# Designing a nanobody against a Burkholderia DUF2591 protein

The target is a DUF2591 domain-containing protein from Burkholderia, possibly a single domain of a longer chain. The binder is a 112-residue nanobody.

Target sequence: MHIERLKMLSNMLRTVNPNHFDLGDWVDSPWSTREALAIPSSGLPQRIVECGTTACAVGWACTTPEFQAQGLSYKWDEVCYSSALSPTFDGKESWEAVCAFFEIDRPTADYLFSHHEYEVGRATPPSDVVERIEAVIRGEGTHG

Starting nanobody: EVQLVESGGGLVQAGGSLRLSCVASGITLENNYLAWYRQPPGNERDWVATIYRDTTYYADSVKGRFTVSRDNAKNTLYLQMNSLEPEDTATYYCWDFTNFIWGQGTLVTVSS

Structure prediction before any mutation:
Amino acid sequence: MHIERLKMLSNMLRTVNPNHFDLGDWVDSPWSTREALAIPSSGLPQRIVECGTTACAVGWACTTPEFQAQGLSYKWDEVCYSSALSPTFDGKESWEAVCAFFEIDRPTADYLFSHHEYEVGRATPPSDVVERIEAVIRGEGTHG
Amino acid sequence: EVQLVESGGGLVQAGGSLRLSCVASGITLENNYLAWYRQPPGNERDWVATIYRDTTYYADSVKGRFTVSRDNAKNTLYLQMNSLEPEDTATYYCWDFTNFIWGQGTLVTVSS
């Protein structure tokens, strides 16, 4: 478990506006693939806010340069003239990238970051994710 | 009305020190997720350091030489840069992730 990376995420999430937070998608993309690829990496967080869209906890992390400096990144995929973002790390994608970056197993990643593991699902606020991260760091919230 | 204004840049010899300041107006920095970035000539902006309350993170290239800090009474973010190298030459920007605001930048030139 990479405690410092989890703590960095917890600290960032304390400042995320809940109106731009949704656990249902890495980033809820309103862009075509061509439009998405034209967004500079350093500008994507601002574009999410300006376009009135959302990202999940890992979505915010993988689009933020501080995490990118540690090797967490993303790629765009095309889905029927739309774009979809997936996190990347160390040649891994999606949930495998999440597990590798935070050095956690898949059940722990689901418990922290999947809307299916939260009572209110996609409507889960950033503060609830923060609470789970902090509990896992303390060894209180570990699930299998 | 909301602004971040960097200052303290200039010309310094290798091995020297500078302290950069970023003064905020229209917002309060105390509980914000704040960072310093730099843009070397002809390159993209690179992350330098991040501060949130009492927690700091540094890029490997500056760790041990640079220190980020915040003075809440002055609403100011600082970057203390020691043991400067020519590779540190860049325009330095403060960034407020909480409000999505960049400063205008201050140029640091390190001569050999």
């Amino acid at each position: 478990m990479h405690i410092e990376r989890l703590k960095m995420l917890s600290n960032m999430l304390r400042t995320v506006n809940p109106n731009h937070f949704d656990l249902g998608d890495w980033v809820d993309s309103p862009w075509s693939t061509r439009e998405a690829l034209a967004i500079p990496s350093s500008g994507l967080p601002q574009r999410i806010v300006e376009c009135g869209t959302t990202a999940c906890a890992v979505g915010w992390a993988c689009t933020t340069p501080e995490f990118q400096a540690q090797g967490l990144s993303y790629k765009w995929d095309e889905v029927c003239y739309s774009s979809a973002l997936s996190p990347t790390f160390d040649g891994k994608e999606s949930w495998e990238a999440v597990c590798a970056f935070f050095e956690i197993d898949r059940p722990t990643a689901d418990y922290l970051f999947s809307h299916h593991e939260y009572e209110v699902g996609r409507a889960t606020p950033p503060s609830d994710v923060v609470e789970r991260i902090e509990a896992v760091i303390r060894g209180e919230g570990t699930h299998g | 009305e909301v602004q971040l204004v960097e200052s303290g840049g200039g010309l310094v010899q290798a091995g020297g020190s500078l302290r950069l300041s970023c003064v905020a107006s229209g917002i309060t920095l105390e509980n914000n997720y704040l960072a310093w970035y730099r843009q070397p000539p002809g390159n993209e902006r690179d992350w330098v350091a991040t501060i949130y309350r009492d927690t700091t993170y540094y890029a490997d290239s500056v760790k041990g030489r640079f220190t980020v800090s915040r003075d809440n009474a002055k609403n100011t973010l600082y970057l203390q840069m020691n043991s400067l190298e020519p590779e540190d030459t860049a325009t330095y920007y403060c960034w407020d992730f909480t409000n999505f605001i960049w400063g205008q930048g201050t140029l640091v030139t390190v001569s050999s």

The target site is mostly helical. It includes Met8, Asn11, Met12, Arg14 and Thr15, a stretch bearing Pro45, Gln46 and Val49, and Trp60, Pro65, Glu66 and Ala69. Loops contribute residues such as Val16 and Thr64.

All structures and binding effects described here are computed, not measured. Numbering runs sequentially along each chain and follows no antibody scheme. Every edit is in the binder, and each mutant is built on and compared with the best design so far.

## Mutant 1

Tyr33 in CDR1 rests on target Asn11, Met12 and Thr15, and Tyr52 in CDR2 on target Asn11, Arg14 and Thr15. Does changing Tyr33 to Phe and Tyr52 to Arg compromise recognition?

Prediction: Yes, recognition is compromised.

No reliable bound structure emerges. Arg52 might be repelled by target Arg14, but the loss of the Tyr33 hydroxyl could also matter. The starting design stays.

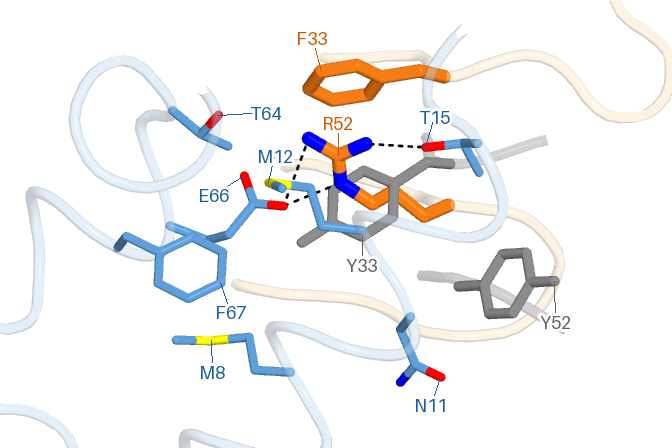
Tyr33 to Phe and Tyr52 to Arg, with old side chains gray, new ones orange and target residues, including Asn11, Met12 and Thr15, blue. The close-ups each come from a single predicted structure, whose polar contacts are dashed; the description keeps to bonds found in a majority of the models.

## Mutant 2

Tyr52 lies against target Asn11, Arg14 and Thr15. Is binding preserved, improved or reduced by changing only Tyr52 to Trp?

Prediction: Reduced.

The complex cannot be modelled with confidence. Tryptophan is still aromatic, but may be too bulky for this spot on the helix. Tyr52 stays.

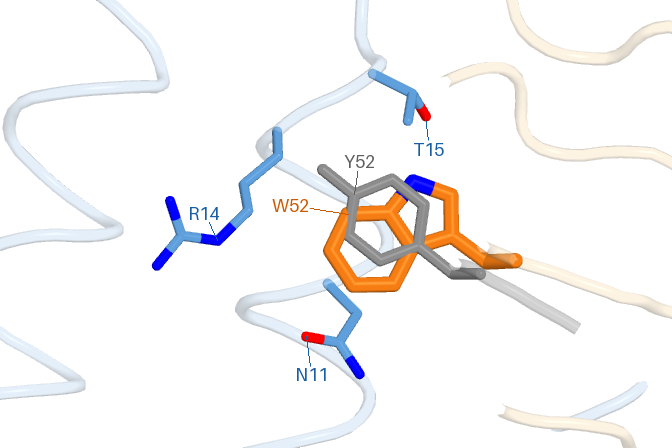
Tyr52 to Trp, beside target Asn11, Arg14 and Thr15.

## Mutant 3

Asn31 in CDR1 only grazes target Thr15. What is the expected outcome of Asn31 to Asp?

Prediction: Probably improved binding.

Asp31 adds a negative charge with little change in shape and grazes Thr15 just as before, so the contacts do not explain the gain. The edit is carried forward.

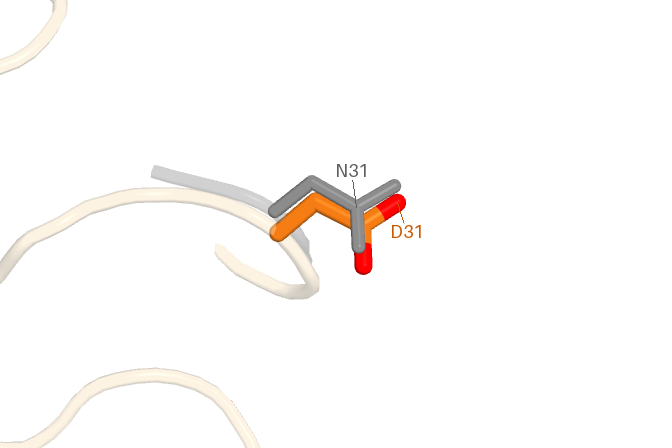
Asn31 to Asp, with no target residue near enough to draw.

## Mutant 4

Asn32 in CDR1 has no lasting contact with the target, while Tyr57 in CDR2 leans on target Met8. Do Asn32 to Lys and Tyr57 to Ser compromise recognition?

Prediction: Yes, severely.

No dependable binding arrangement is found. Serine is probably too small to replace a ring against methionine, although the new charge at 32 may share the blame. Both edits are dropped.

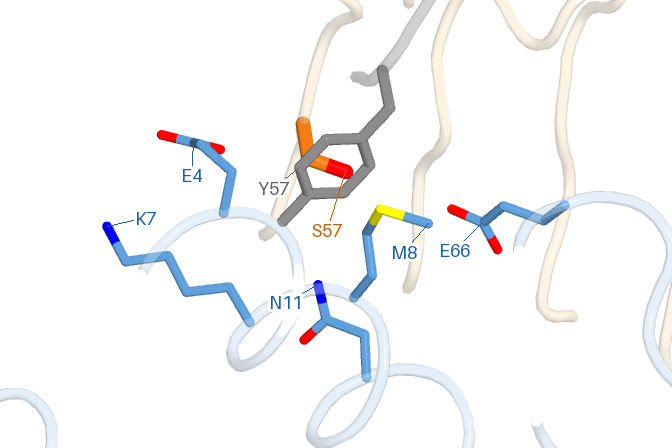
Tyr57 to Ser, near target Met8, Asn11 and Glu66.

## Mutant 5

Tyr33 now contacts target Met12, Thr15 and Glu66, hydrogen-bonding to the last. Tyr52 sits on target Asn11 and Thr15. Is binding preserved, improved or reduced following Tyr33 to Trp and Tyr52 to Val?

Prediction: Improved.

Trp33 keeps the tyrosine's contacts, including the hydrogen bond, and also reaches target Asn11. Val52 only brushes Asn11 and Thr15. Binder Thr50 gains packing and a hydrogen bond with target Glu66, while binder Arg53 comes near the like-charged target Arg14.

Tryptophan's broader ring, with an NH that can donate to a carboxylate, plausibly suits this partly oily, partly polar patch, but the edits' effects cannot be separated. Both are kept.

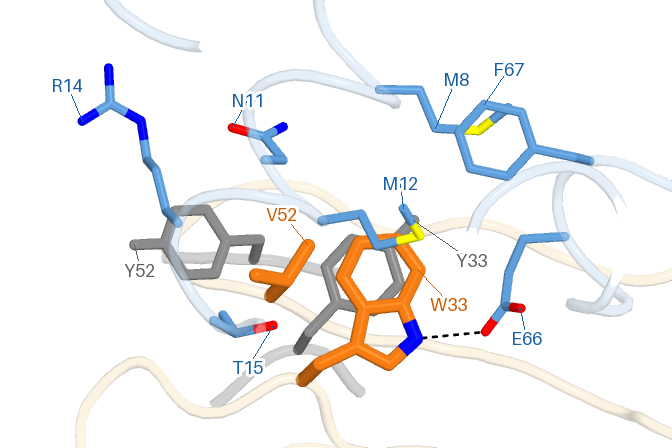
Tyr33 to Trp and Tyr52 to Val, with target Asn11, Met12, Thr15 and Glu66.

## Mutant 6

In CDR2, Thr50 touches and hydrogen-bonds to target Glu66, and Arg53 lies against target Arg14. What is the expected outcome of Thr50 to His and Arg53 to Phe?

Prediction: Probably much weaker binding.

The mutant has no trustworthy bound model. Removing a like-charge pairing might seem helpful, but histidine may not fit where threonine meets Glu66, or phenylalanine may suit its polar surroundings poorly. Neither is kept.

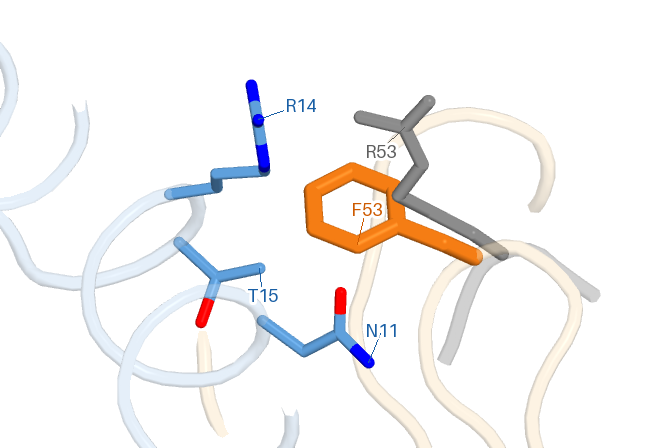
Arg53 to Phe near target Asn11, Arg14 and Thr15, with the mutant overlaid on the earlier design's pose.

## Mutant 7

Tyr57 is in contact with target Met8 and Glu66. Does Tyr57 to Gly compromise recognition?

Prediction: Yes, greatly.

Gly57 hardly reaches Met8 and loses Glu66. Other binder residues shift: Trp33 trades target Asn11 for Thr64, Val52 meets target Met12, and Arg53 meets target Asn11. This single edit suggests that the ring covering Met8 helps seat CDR2, consistent with the serine result in mutant 4. Tyr57 stays.

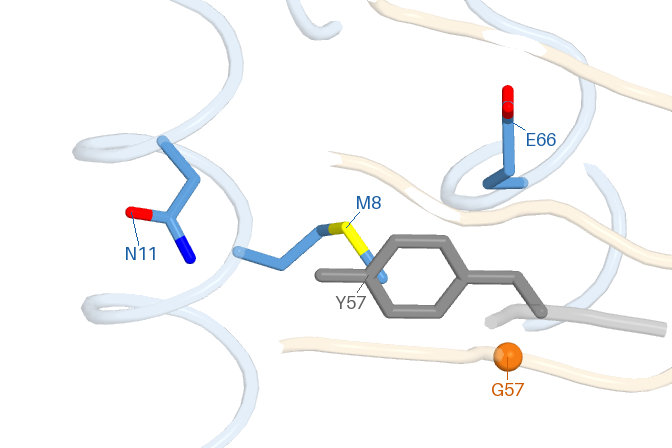
Tyr57 to Gly, with target Met8, Asn11 and Glu66.

## Mutant 8

Val52 lightly touches target Asn11 and Thr15, and Thr55, also in CDR2, skims Asn11. Is binding preserved, improved or reduced following Val52 to Tyr and Thr55 to Gln?

Prediction: Greatly improved.

The restored Tyr52 settles onto Asn11 and Thr15, while Gln55 still only skims Asn11. Tyrosine may fill space that valine leaves open without tryptophan's bulk, though a contribution from Gln55 cannot be excluded. Both edits join Asp31 and Trp33 in the best design so far.

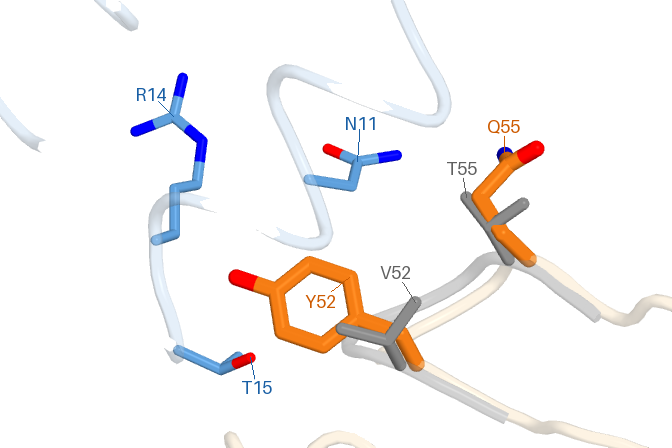
Val52 to Tyr and Thr55 to Gln, beside target Asn11, Arg14 and Thr15.

## Mutant 9

Asp31 makes glancing contact with target Thr15, and Thr50 hydrogen-bonds to target Glu66. What is the expected outcome of Asp31 to Gly and Thr50 to Gly?

Prediction: Probably greatly diminished binding.

The binder finds no convincing placement. Glycine at 50 removes the hydroxyl available to Glu66, but losing Asp31 or loosening the backbone could also contribute. Both edits are discarded.

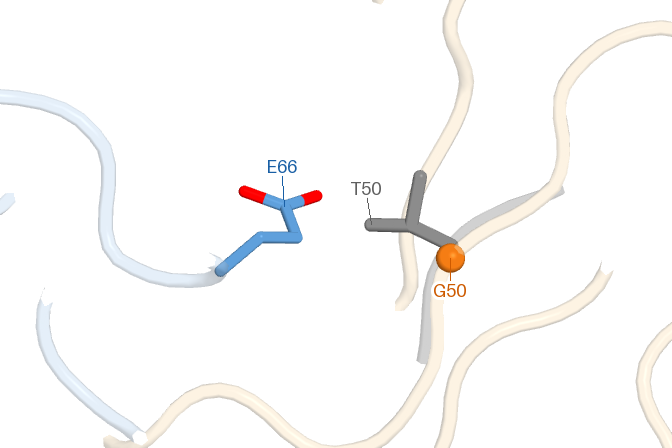
Thr50 to Gly, next to target Glu66.

## Mutant 10

Trp33 spans target Asn11, Met12, Thr15 and Glu66. Phe100 in CDR3 nestles among target Pro45, Gln46, Val49 and Trp60. Do Trp33 to Tyr and Phe100 to Ala compromise recognition?

Prediction: Yes, markedly.

Tyr33 retains the tryptophan's partners and its hydrogen bond to Glu66, but Ala100 reaches only Val49. In the binder, Thr50 loses target Glu66 and Arg53 moves away from target Arg14, while Tyr37 gains target Pro65 and Gln55 hydrogen-bonds to target Asn11.

Vacating the largely hydrophobic patch at 100 is the likelier cause, though it is not tested alone. Neither edit is kept.

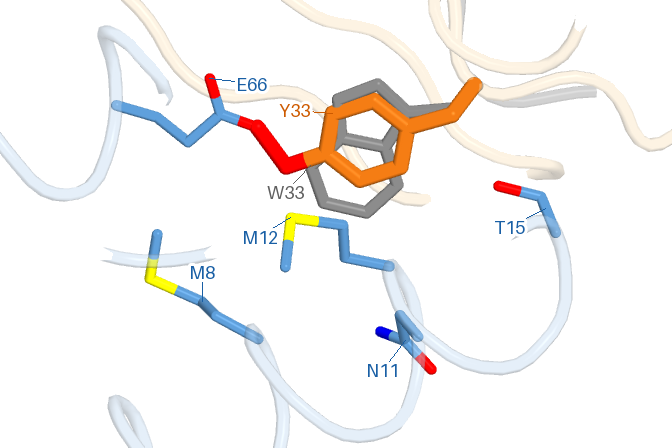
Trp33 to Tyr, with target Met8, Asn11, Met12, Thr15 and Glu66.

## Mutant 11

Tyr57 contacts target Met8 and Glu66, and Phe97 in CDR3 fits against target Met12, Val16 and Trp60. Is binding preserved, improved or reduced following Tyr57 to Met and Phe97 to Leu?

Prediction: Greatly reduced.

Met57 keeps the same partners, whereas Leu97 holds only Met12. Binder Phe100 also loses target Pro45. A hydrogen bond from binder Gln55 to target Asn11 and the separation of binder Arg53 from target Arg14 do not compensate. Leucine may be too short to fill the hydrophobic pocket, though Met57 could also carry a cost. Both edits are dropped.

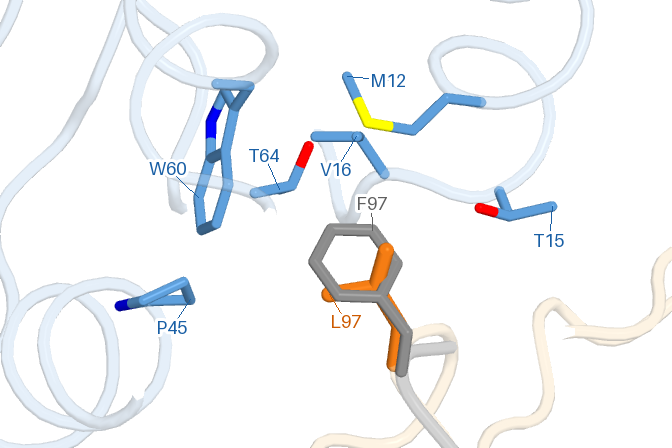
Phe97 to Leu, among target Met12, Val16 and Trp60.

## Mutant 12

Phe97 and Phe100 both touch target Trp60, with target Met12 and Val16 around the first and Pro45, Gln46 and Val49 around the second. What is the expected outcome of Phe97 to Pro and Phe100 to Met?

Prediction: Probably far weaker binding.

No credible complex results. Both rings against Trp60 are gone, and proline may also distort CDR3. The phenylalanines stay.

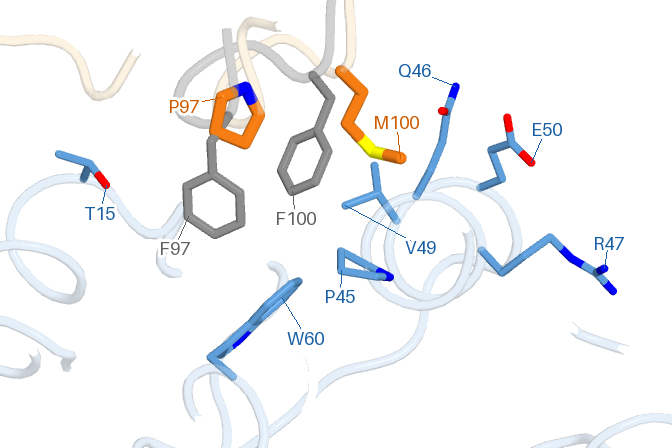
Phe97 to Pro and Phe100 to Met near target Pro45, Val49 and Trp60, with the mutant overlaid on the earlier design's pose.

## Mutant 13

Thr50 hydrogen-bonds to target Glu66, and Thr98 in CDR3 rests on target Thr15. Do Thr50 to Val and Thr98 to Glu compromise recognition?

Prediction: Yes, severely.

The bound arrangement becomes uncertain. Valine mimics threonine's shape but lacks its hydroxyl, and glutamate brings a longer, charged side chain toward Thr15. Either could be responsible, and neither is kept.

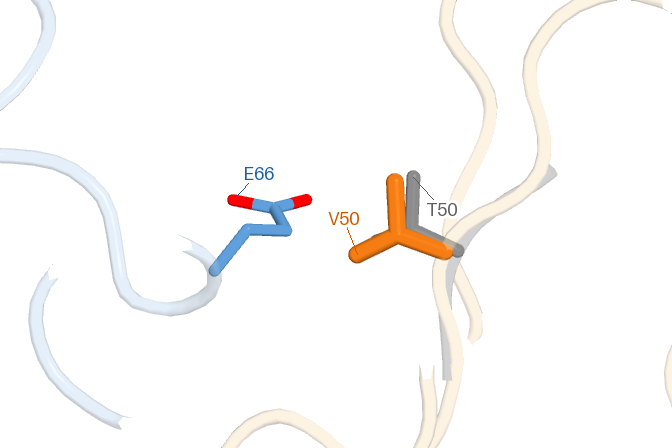
Thr50 to Val beside target Glu66, with the mutant overlaid on the earlier design's pose.

## Mutant 14

Tyr52 covers target Asn11 and Thr15, and Phe97 contacts target Met12, Val16 and Trp60. Is binding preserved, improved or reduced following Tyr52 to Pro and Phe97 to Gln?

Prediction: Sharply reduced.

Pro52 makes no persistent contact, and Gln97 only brushes target Met12 and Thr64. Both positions lose packing, and a polar amide is probably a poor match for the oily pocket. Both edits are discarded.

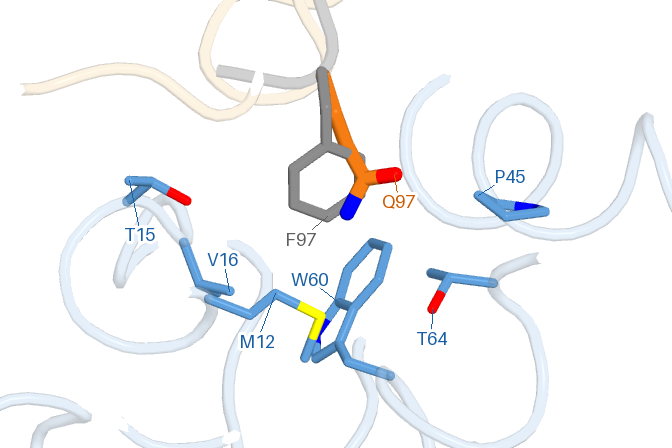
Phe97 to Gln, with target Met12, Val16, Trp60 and Thr64.

## Mutant 15

Phe97 sits among target Met12, Val16 and Trp60. What is the expected outcome of Phe97 to Tyr, which adds only a hydroxyl?

Prediction: Probably greatly diminished binding.

Tyr97 loses those partners and lies against target Thr64 instead. The pocket apparently has no room or polar partner for the hydroxyl. Together with the leucine, proline and glutamine results, this suggests a need for a full-sized, nonpolar ring. Phe97 stays.

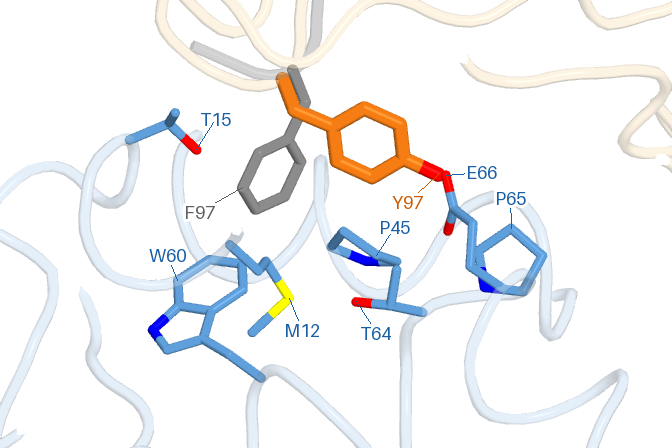
Phe97 to Tyr, with target Met12, Trp60 and Thr64.

## What the target wants from a binder

The best design overall is mutant 8, which differs from the start by Asn31 to Asp, Tyr33 to Trp and Thr55 to Gln. It is predicted to bind far better than the starting nanobody, with a confidently modelled interface.

Final nanobody: EVQLVESGGGLVQAGGSLRLSCVASGITLEDNWLAWYRQPPGNERDWVATIYRDQTYYADSVKGRFTVSRDNAKNTLYLQMNSLEPEDTATYYCWDFTNFIWGQGTLVTVSS

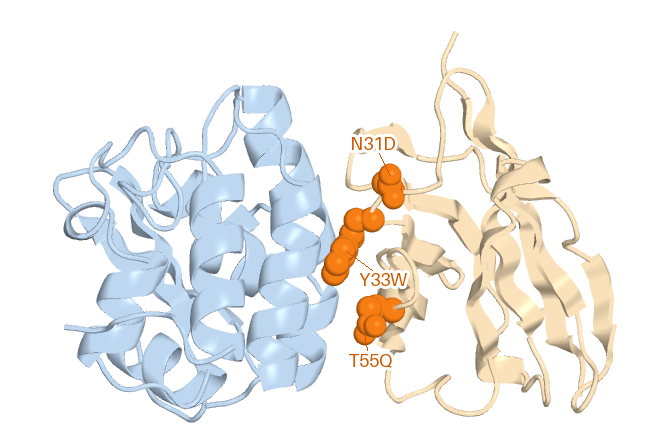
The final complex, with the target pale blue, the binder pale orange and side chains that differ from the start as orange spheres.

The predictions favor aromatic side chains matched to each part of the site. In CDR3, Phe97 fills the pocket of target Met12, Val16 and Trp60, and Phe100 covers target Pro45, Gln46, Val49 and Trp60. Along the target's first helix, Trp33 spans Asn11, Met12 and Thr15, Tyr52 lies on Asn11 and Thr15, and Tyr57 covers Met8.

They also favor hydrogen-bond donors facing target Glu66, supplied by Trp33 and Thr50. Binder Thr98 rests on target Thr15. In the framework, Trp47 lies on target Pro65, Glu66 and Ala69, and Trp102 hydrogen-bonds to target Gln46. Asp31 is favored for reasons the contacts do not reveal, and Gln55 has no separately established benefit.

The clearest things to avoid, each predicted from a single edit, are a hydroxyl on the ring at 97, removal of the side chain at 57, and tryptophan at 52. Paired edits also caution against nonaromatic residues at 97 or 100 and against replacing Thr50.